# Designing a nanobody against a putative pre-16S rRNA nuclease

The target is a putative pre-16S rRNA nuclease from Armatimonadota, possibly a single domain of it: MRIAALDYGAKRVGVAVANTELGIPLPAGILPNDLEQIVNWLQRENIERVVVGAPYLMWGEKGERVQEIERFAESLSQRLGIPVELLDERLTTIEAERRLRESNARCAKRKQAVDAVAAALLLEIYLRRLGI

The starting nanobody, numbered sequentially along its chain: DVQLVESGGGLVQPGGSLRLSCAASGDLSDFALMGWYRQAPGKQRELVATIFIDIYSGYADSVKGRFTISRDNAKNTVYLQMNSLRPEDTAVYYCNARPVYDAPDPESYWGQGTLVTVSS

Structure prediction before any mutation:
């Protein structure tokens, strides 16, 4: 089963993918926050399930942002005809930012790096819940 | 143009250790997903370990706890420390690099491979 995790942002979306048979999440890229482009990409990659990061299970975000992510997830599910689940992303983004601060790497694309790693960490959590 | 050169392979007894290196040259940015794959005779190439920058790494279940991937960004070099080697780890090990950027269809670069033989 091919699963994608999306780190949903206002302008762009971090993407990671995993094949459950291999169990290793891979950062896959950054997409514009454009439903049509995201749908096309997920179809091209033969994705069978999507996980979208959402903070609504935890305090800190206003209902407006959580509602936006829920609407996006519903639209995505309707367009693809596949399951789309929400998972708490707050800790994965914080952890990705912490790791990048401790890195010696140049940070020309620091925000994209955070988004890609956060998506991979989200997928790790999801796979662990599935027993993979 | 990007070139990947693996080194550090060789013959080792079971329980032994080896350290593989993959030196990248050319226009490969720090913003690349790098990893090690291996291919045993008659088998398909499989992912062993992957690293993104020096902040995210992942491992195949068969090597967890025995292998460690690391990256020296200053040298643009990725390492695979292989401990507690077993005969089933015998394979040609390939370095791979894939840029991660605005489009998720980046080019992928492969090295020529380095042979690891674990034999009693």
């Amino acid at each position: 089963m091919r699963i994608a995790a999306l780190d949903y942002g206002a302008k762009r979306v971090g993407v990671a993918v995993a094949n459950t048979e291999l169990g290793i999440p891979l950062p896959a890229g950054i997409l514009p926050n454009d439903l049509e482009q995201i749908v096309n990409w997920l179809q091209r990659e033969n994705i069978e399930r999507v996980v979208v990061g959402a903070p609504y299970l935890m305090w800190g975000e206003k209902g407006e942002r959580v509602q936006e992510i829920e609407r996006f997830a519903e639209s995505l599910s309707q367009r693809l005809g596949i399951p789309v689940e929400l998972l708490d992303e707050r800790l994965t983004t914080i952890e990705a930012e912490r790791r990048l601060r401790e890195s010696n790497a140049r940070c020309a694309k620091r925000k994209q790096a955070v988004d890609a790693v956060a998506a991979a960490l989200l997928l790790e959590i999801y796979l662990r819940r599935l027993g993979i | 143009d990007v070139q990947l050169v693996e080194s550090g392979g060789g013959l080792v007894q079971p329980g032994g250790s080896l350290r593989l290196s993959c030196a990248a040259s050319g226009d490969l940015s720090d913003f690349a997903l790098m990893g090690w794959y291996r291919q045993a005779p008659g088998k398909q190439r499989e992912l062993v370990a992957t690293i993104f920058i020096d902040i995210y790494s992942g491992y195949a279940d068969s090597v967890k706890g025995r292998f460690t991937i690391s990256r020296d960004n200053a040298k643009n070099t990725v390492y695979l420390q292989m401990n507690s080697l077993r005969p089933e780890d015998t394979a040609v090990y390939y370095c791979n690099a894939r840029p991660v950027y605005d489009a998720p269809d980046p080019e992928s670069y492969w090295g020529q491979g380095t042979l690891v033989t674990v034999s009693s």

Every structure and binding effect described here is a computational prediction, not a measurement.

## CDR2 and the neighbouring loops

Does I55R+R98M sacrifice binding strength? Yes, predicted strength falls sharply. In the starting design, I55 in CDR2 rests against the target's R99, L100 and V117, and its backbone hydrogen-bonds to R99. The binder's R98, in CDR3, has no lasting contact. The candidate cannot be placed reliably on the target. An arginine at 55 would bring positive charge to a greasy patch beside the target's R99, a plausible problem, although R98M may also contribute.

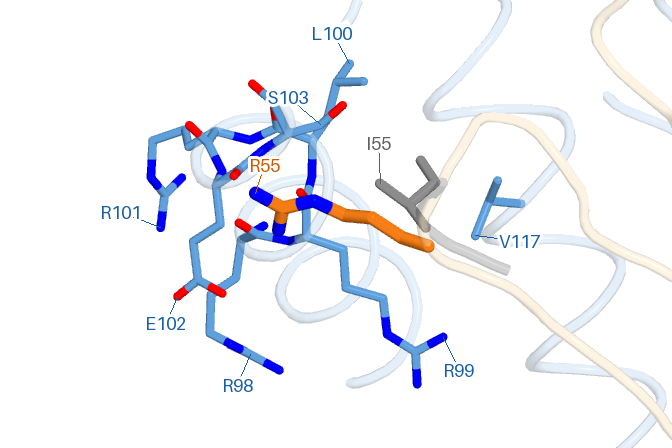
I55R near target R99, L100 and V117, with the variant overlaid on the earlier pose, the old side chain gray, the new one orange and target residues blue. Throughout, dashed lines are the polar contacts of just the one model drawn; the description keeps to bonds found in a majority of the models.

How does F31M+L33P fare against the current lead, which is still the starting design? It is predicted to fare about equally. In CDR1, F31 lies against the target's K109 and A113, while methionine settles against C107, Q112 and A113. Proline at 33 gives up leucine's contact with target L26 and only grazes P27, and the framework's L47 also lets go of L26. These contacts appear to allow some rearrangement, but neither mutation is kept.

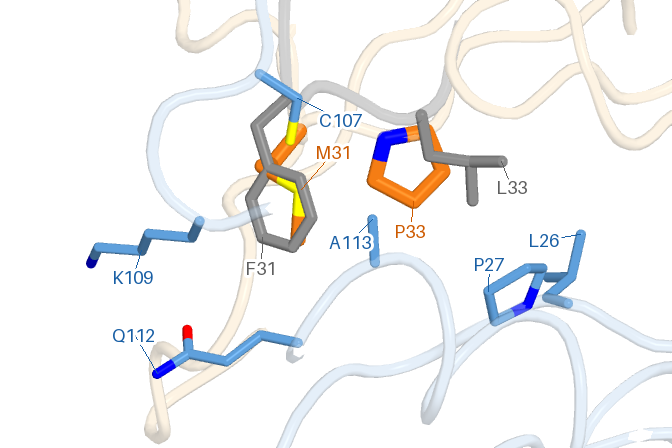
F31M+L33P with target L26, P27, C107, K109, Q112 and A113.

Is D54E a tighter or a looser binder? Neither; its predicted affinity roughly matches the lead's. D54 in CDR2 touches and hydrogen-bonds to S103 in a target loop. Glutamate keeps the negative charge but, one carbon longer, merely brushes S103 and A105. The hydrogen bond itself therefore seems dispensable.

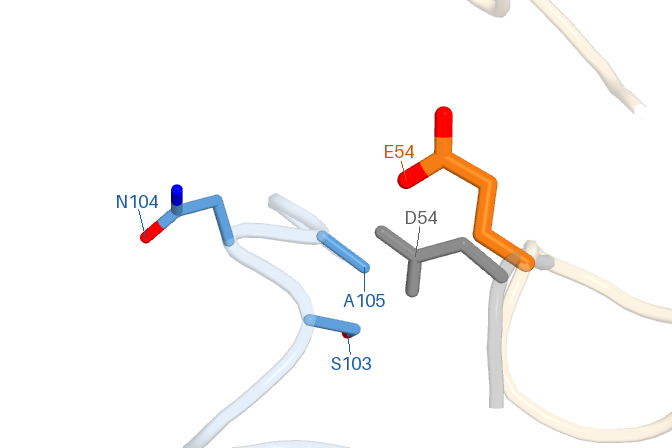
D54E beside target S103, N104 and A105.

A quick check on D54R: gain, loss or wash? A predicted loss. Arginine also gives up the hydrogen bond and hardly reaches target S103, and the binder's Y56 stops packing against target E124. Since glutamate loses the same bond harmlessly, the likelier cause is arginine's bulk or its positive charge near an arginine-rich stretch of the target.

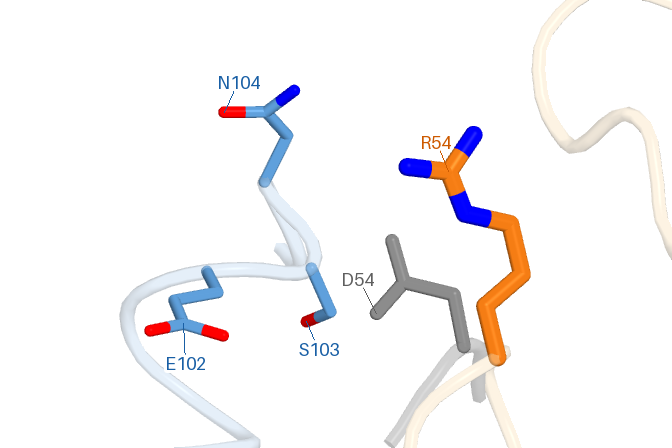
D54R beside target E102, S103 and N104.

If I55Y+Y56F were made, would binding suffer? Yes, it is expected to, and the model finds no dependable pose. The binder's Y56 ordinarily lies against the target's P27, V117, A120, L121 and E124, with hydrogen bonds to E124 and the backbone of P25. Phenylalanine keeps the ring but lacks the hydroxyl for such bonding, while tyrosine at 55 puts a broad ring where a compact isoleucine sits. Either could be responsible.

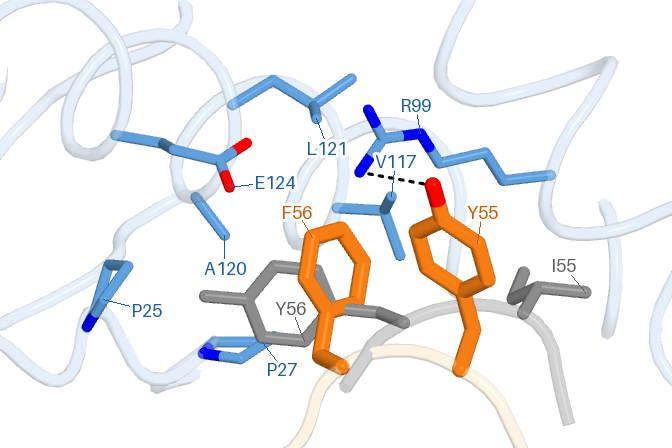
I55Y+Y56F among target P25, P27, R99, V117, A120, L121 and E124.

Does F31I cost binding strength? No, predicted strength is about preserved. The binder's phenylalanine reaches target K109 and A113, whereas the shorter isoleucine keeps no regular contact. An aromatic ring is apparently not required here.

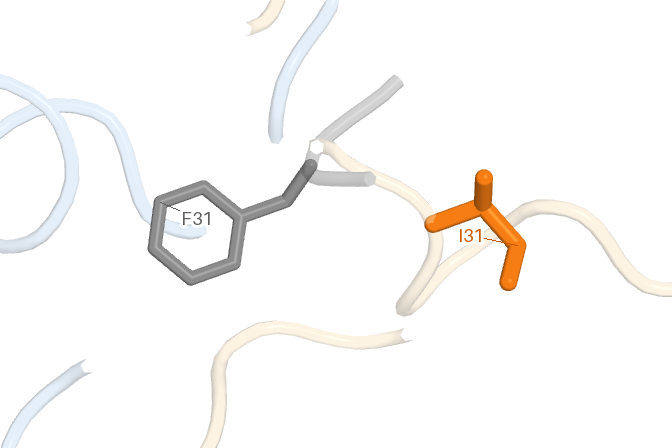
F31I, with the old binder overlaid on the new pose and no target residue near enough to draw.

How does Y56E compare with the current lead? It is predicted to fare far worse, with no credible pose. This mutation stands alone, so it shows how much depends on the binder's Y56. Glutamate probably fails in two ways: it cannot cover the target's nonpolar P27, V117, A120 and L121 as a ring does, and it brings negative charge toward the negative E124.

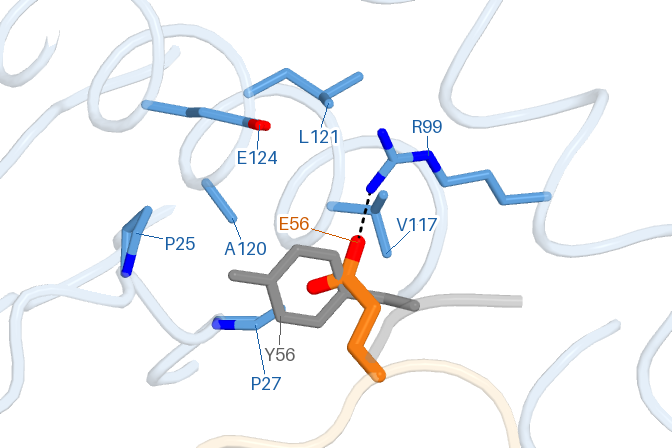
Y56E among target P25, P27, R99, V117, A120, L121 and E124.

Is F52L+I55W tighter or looser than the lead? Looser, by prediction. F52 in CDR2 spans the target's P27 and the helical residues A113, A116 and V117, but leucine reaches only P27 and V117. Tryptophan at 55 still meets target R99 and V117, yet loses L100 and the backbone hydrogen bond. Nearby, the binder's D54 loses its bond to S103, and Y56 slips off V117 and L121. Shrinking one side chain while enlarging another seems to unseat the loop, though the blame cannot be divided.

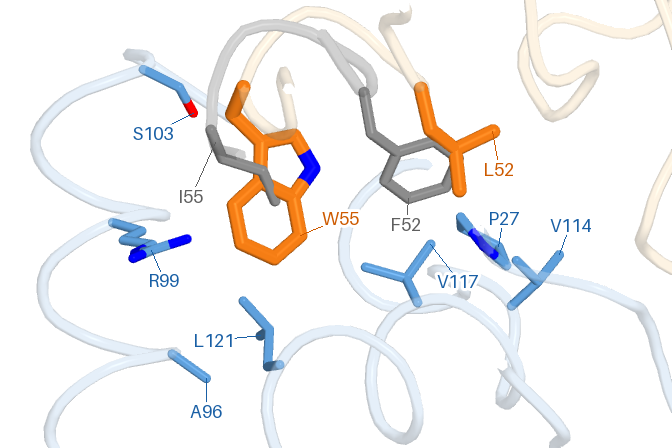
F52L+I55W with target P27, R99, S103, V117 and L121.

## CDR3 and CDR2 along the target's P27 strand

Is V100A a gain, a loss or a wash? A computed wash. The binder's V100, in CDR3, only skims the target strand at P27, A28 and G29, and alanine has no persistent contact. Valine probably contributes too little for its removal to matter.

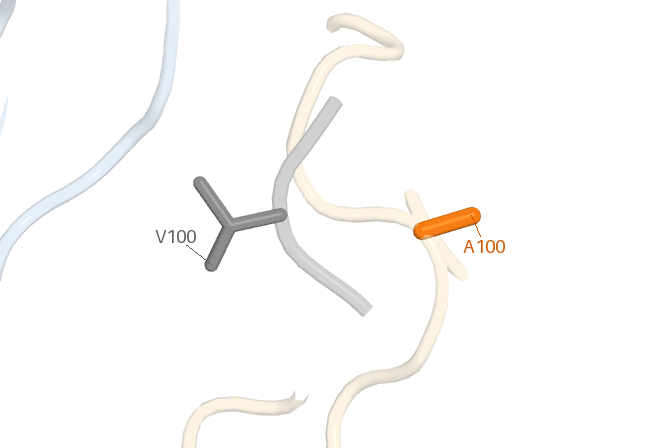
V100A, with the old binder overlaid on the new pose and no target residue within drawing range.

Would binding suffer with F52W? Yes, the prediction is that it would. Tryptophan meets the same target residues as phenylalanine, P27, A113, A116 and V117, and the binder's I55 even adds a contact with S103. The contacts do not account for the decline; perhaps the larger ring fits the space less comfortably.

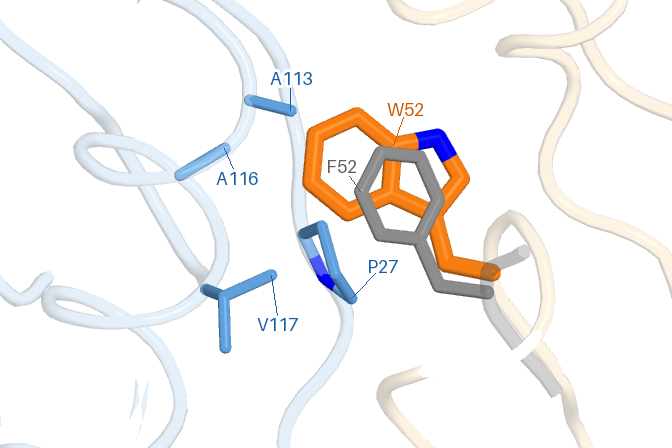
F52W against target P27, A113, A116 and V117.

Does S57T+V100I give up binding strength? No, predicted strength improves, and this candidate becomes the current lead. In CDR2, S57 just brushes target E124, and threonine makes no consistent contact. In CDR3, isoleucine's extra carbon turns valine's glancing touch into proper packing on target P27 and A28. Filling that nonpolar gap is the likelier explanation, but the mutations are not tested separately. Both carry forward.

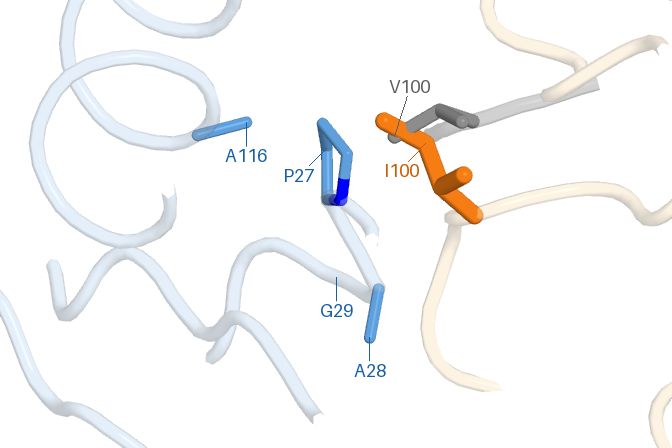
V100I beside target P27, A28, G29 and A116.

How does Y59G fare against this new lead? About equally, in the model. The binder's Y59, at the end of CDR2, has only a faint contact with target I24, and so does glycine. The ring seems to add little to the interface, and the lead stays as it is.

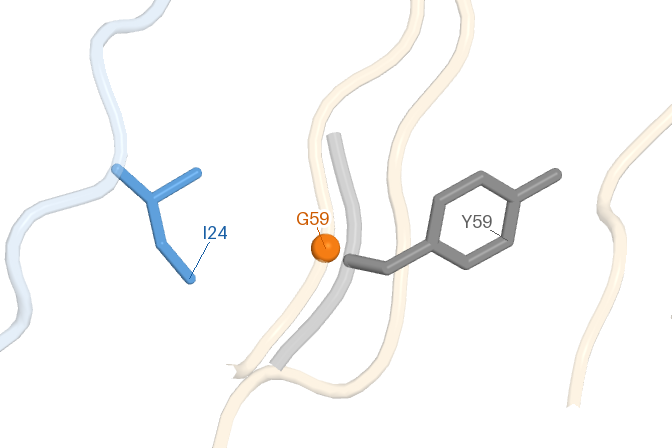
Y59G near target I24.

Does I55Y+D102Y bind more tightly or more loosely? Much more loosely, as predicted, and no trustworthy pose emerges. The pair replaces the binder's I55, well seated on target R99, L100 and V117, and its D102, a CDR3 residue that lightly touches target I30 and L31. Every candidate so far with a larger residue at 55 does worse, which suggests limited room there. Each also carries another mutation, however, so the case is unproven.

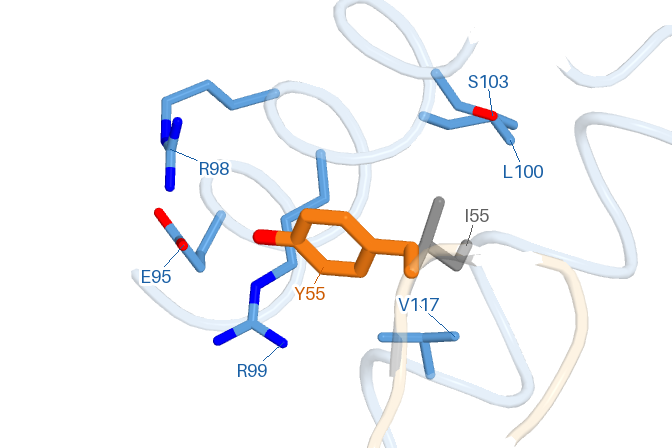
I55Y near target R99, L100, S103 and V117, with the variant overlaid on the earlier pose.

And G58A+Y101E: gain, loss or wash? A predicted gain, and both mutations enter the current lead. The binder's Y101, in CDR3, hardly engages target K109, whereas glutamate forms a salt bridge with it. Alanine at 58 extends glycine's light touch on target I24 to P25 and L26. Pairing opposite charges is the most evident benefit, though alanine may help too.

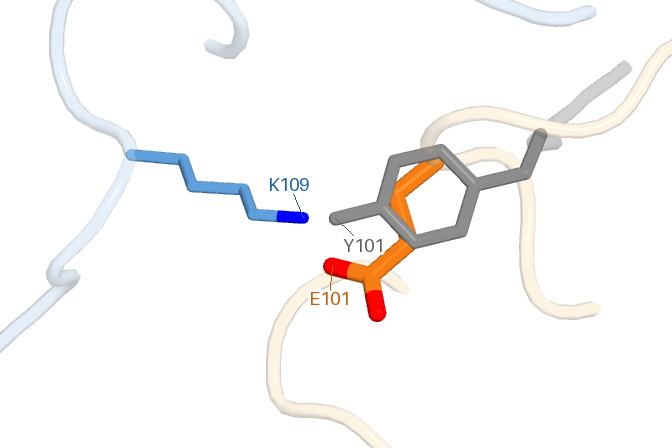
Y101E beside target K109.

## The CDR3 loop and the CDR1 edge

If P104L were made, would binding suffer? No, it is expected to improve, and the candidate takes over as lead. The binder's P104 rests on target W41 alone, while leucine reaches L31 and P32 as well. Next door, the binder's A103 gains a backbone-to-backbone hydrogen bond with target I30. Leucine probably covers more nonpolar surface, and removing proline's ring may let CDR3 settle along the strand. The gain comes even though the binder's L33 and T50 lose contact with target L26.

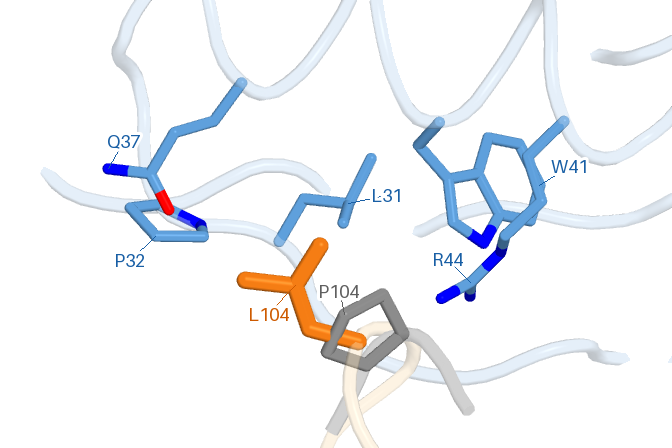
P104L among target L31, P32, Q37, W41 and R44.

Does E101P sacrifice binding strength? Yes, by a wide predicted margin. Proline loses the salt bridge to target K109 and only grazes K109 and I30; the binder's T50 returns to target L26 without making up for it. Earlier leads manage with tyrosine and no salt bridge, so proline may do additional harm by constraining the CDR3 backbone.

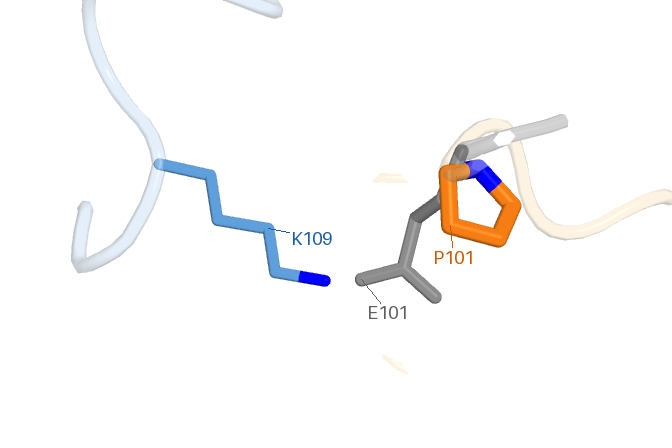
E101P beside target K109.

How does S29G fare against the current lead? The prediction is about even. Neither serine nor glycine at this CDR1 position stays in contact with the target, so there is little to gain or lose, and serine remains.

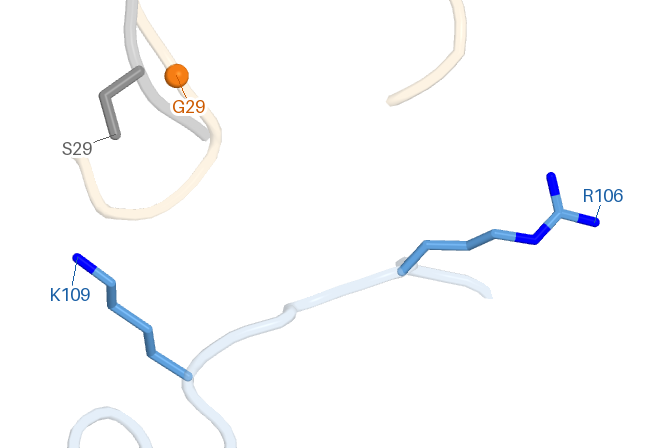
S29G with target R106 and K109.

Is F31G a tighter or a looser binder? Looser, according to the model. In the lead, the binder's F31 lies on target K109, Q112 and A113, while glycine scarcely reaches C107. The binder's L33, T50 and R98 pick up contacts at target L26 and P27, but its F52 leaves P27 and its Y56 stops packing on P25 and E124. Isoleucine is tolerated in the starting design without steady contact, so the harm may come from glycine loosening CDR1 and shifting CDR2.

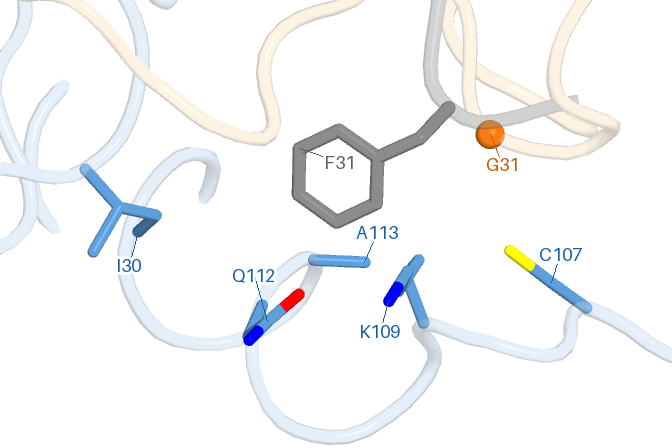
F31G near target C107, K109, Q112 and A113.

## The interface as a whole

The best design carries S57T+G58A+V100I+Y101E+P104L. It has a confidently modelled interface and is predicted to bind far better than the start: DVQLVESGGGLVQPGGSLRLSCAASGDLSDFALMGWYRQAPGKQRELVATIFIDIYTAYADSVKGRFTISRDNAKNTVYLQMNSLRPEDTAVYYCNARPIEDALDPESYWGQGTLVTVSS

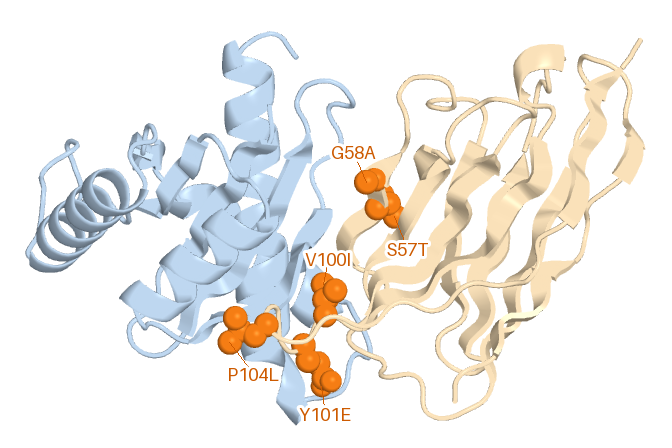
The final complex, with the target pale blue, the binder pale orange and the side chains that differ from the start as orange spheres.

The predictions favor keeping the CDR2 core: phenylalanine at 52 between the target's P27 and V117, compact isoleucine at 55 against R99 and L100, and tyrosine at 56, which combines nonpolar packing with hydrogen bonds to P25 and E124. In CDR3, they favor isoleucine at 100 on the target's P27 strand, glutamate at 101 facing K109, and leucine at 104 over L31, P32 and W41. Only the leucine's benefit is shown by a lone mutation.

Binder positions 29 and 59 tolerate glycine, 54 accepts either acidic residue, and 31 accepts other sizeable nonpolar side chains. The predictions argue against tryptophan at 52, arginine at 54, glutamate at 56, proline at 101 and glycine at 31 and, less certainly, against a smaller residue at 52 or a bulky or positive one at 55.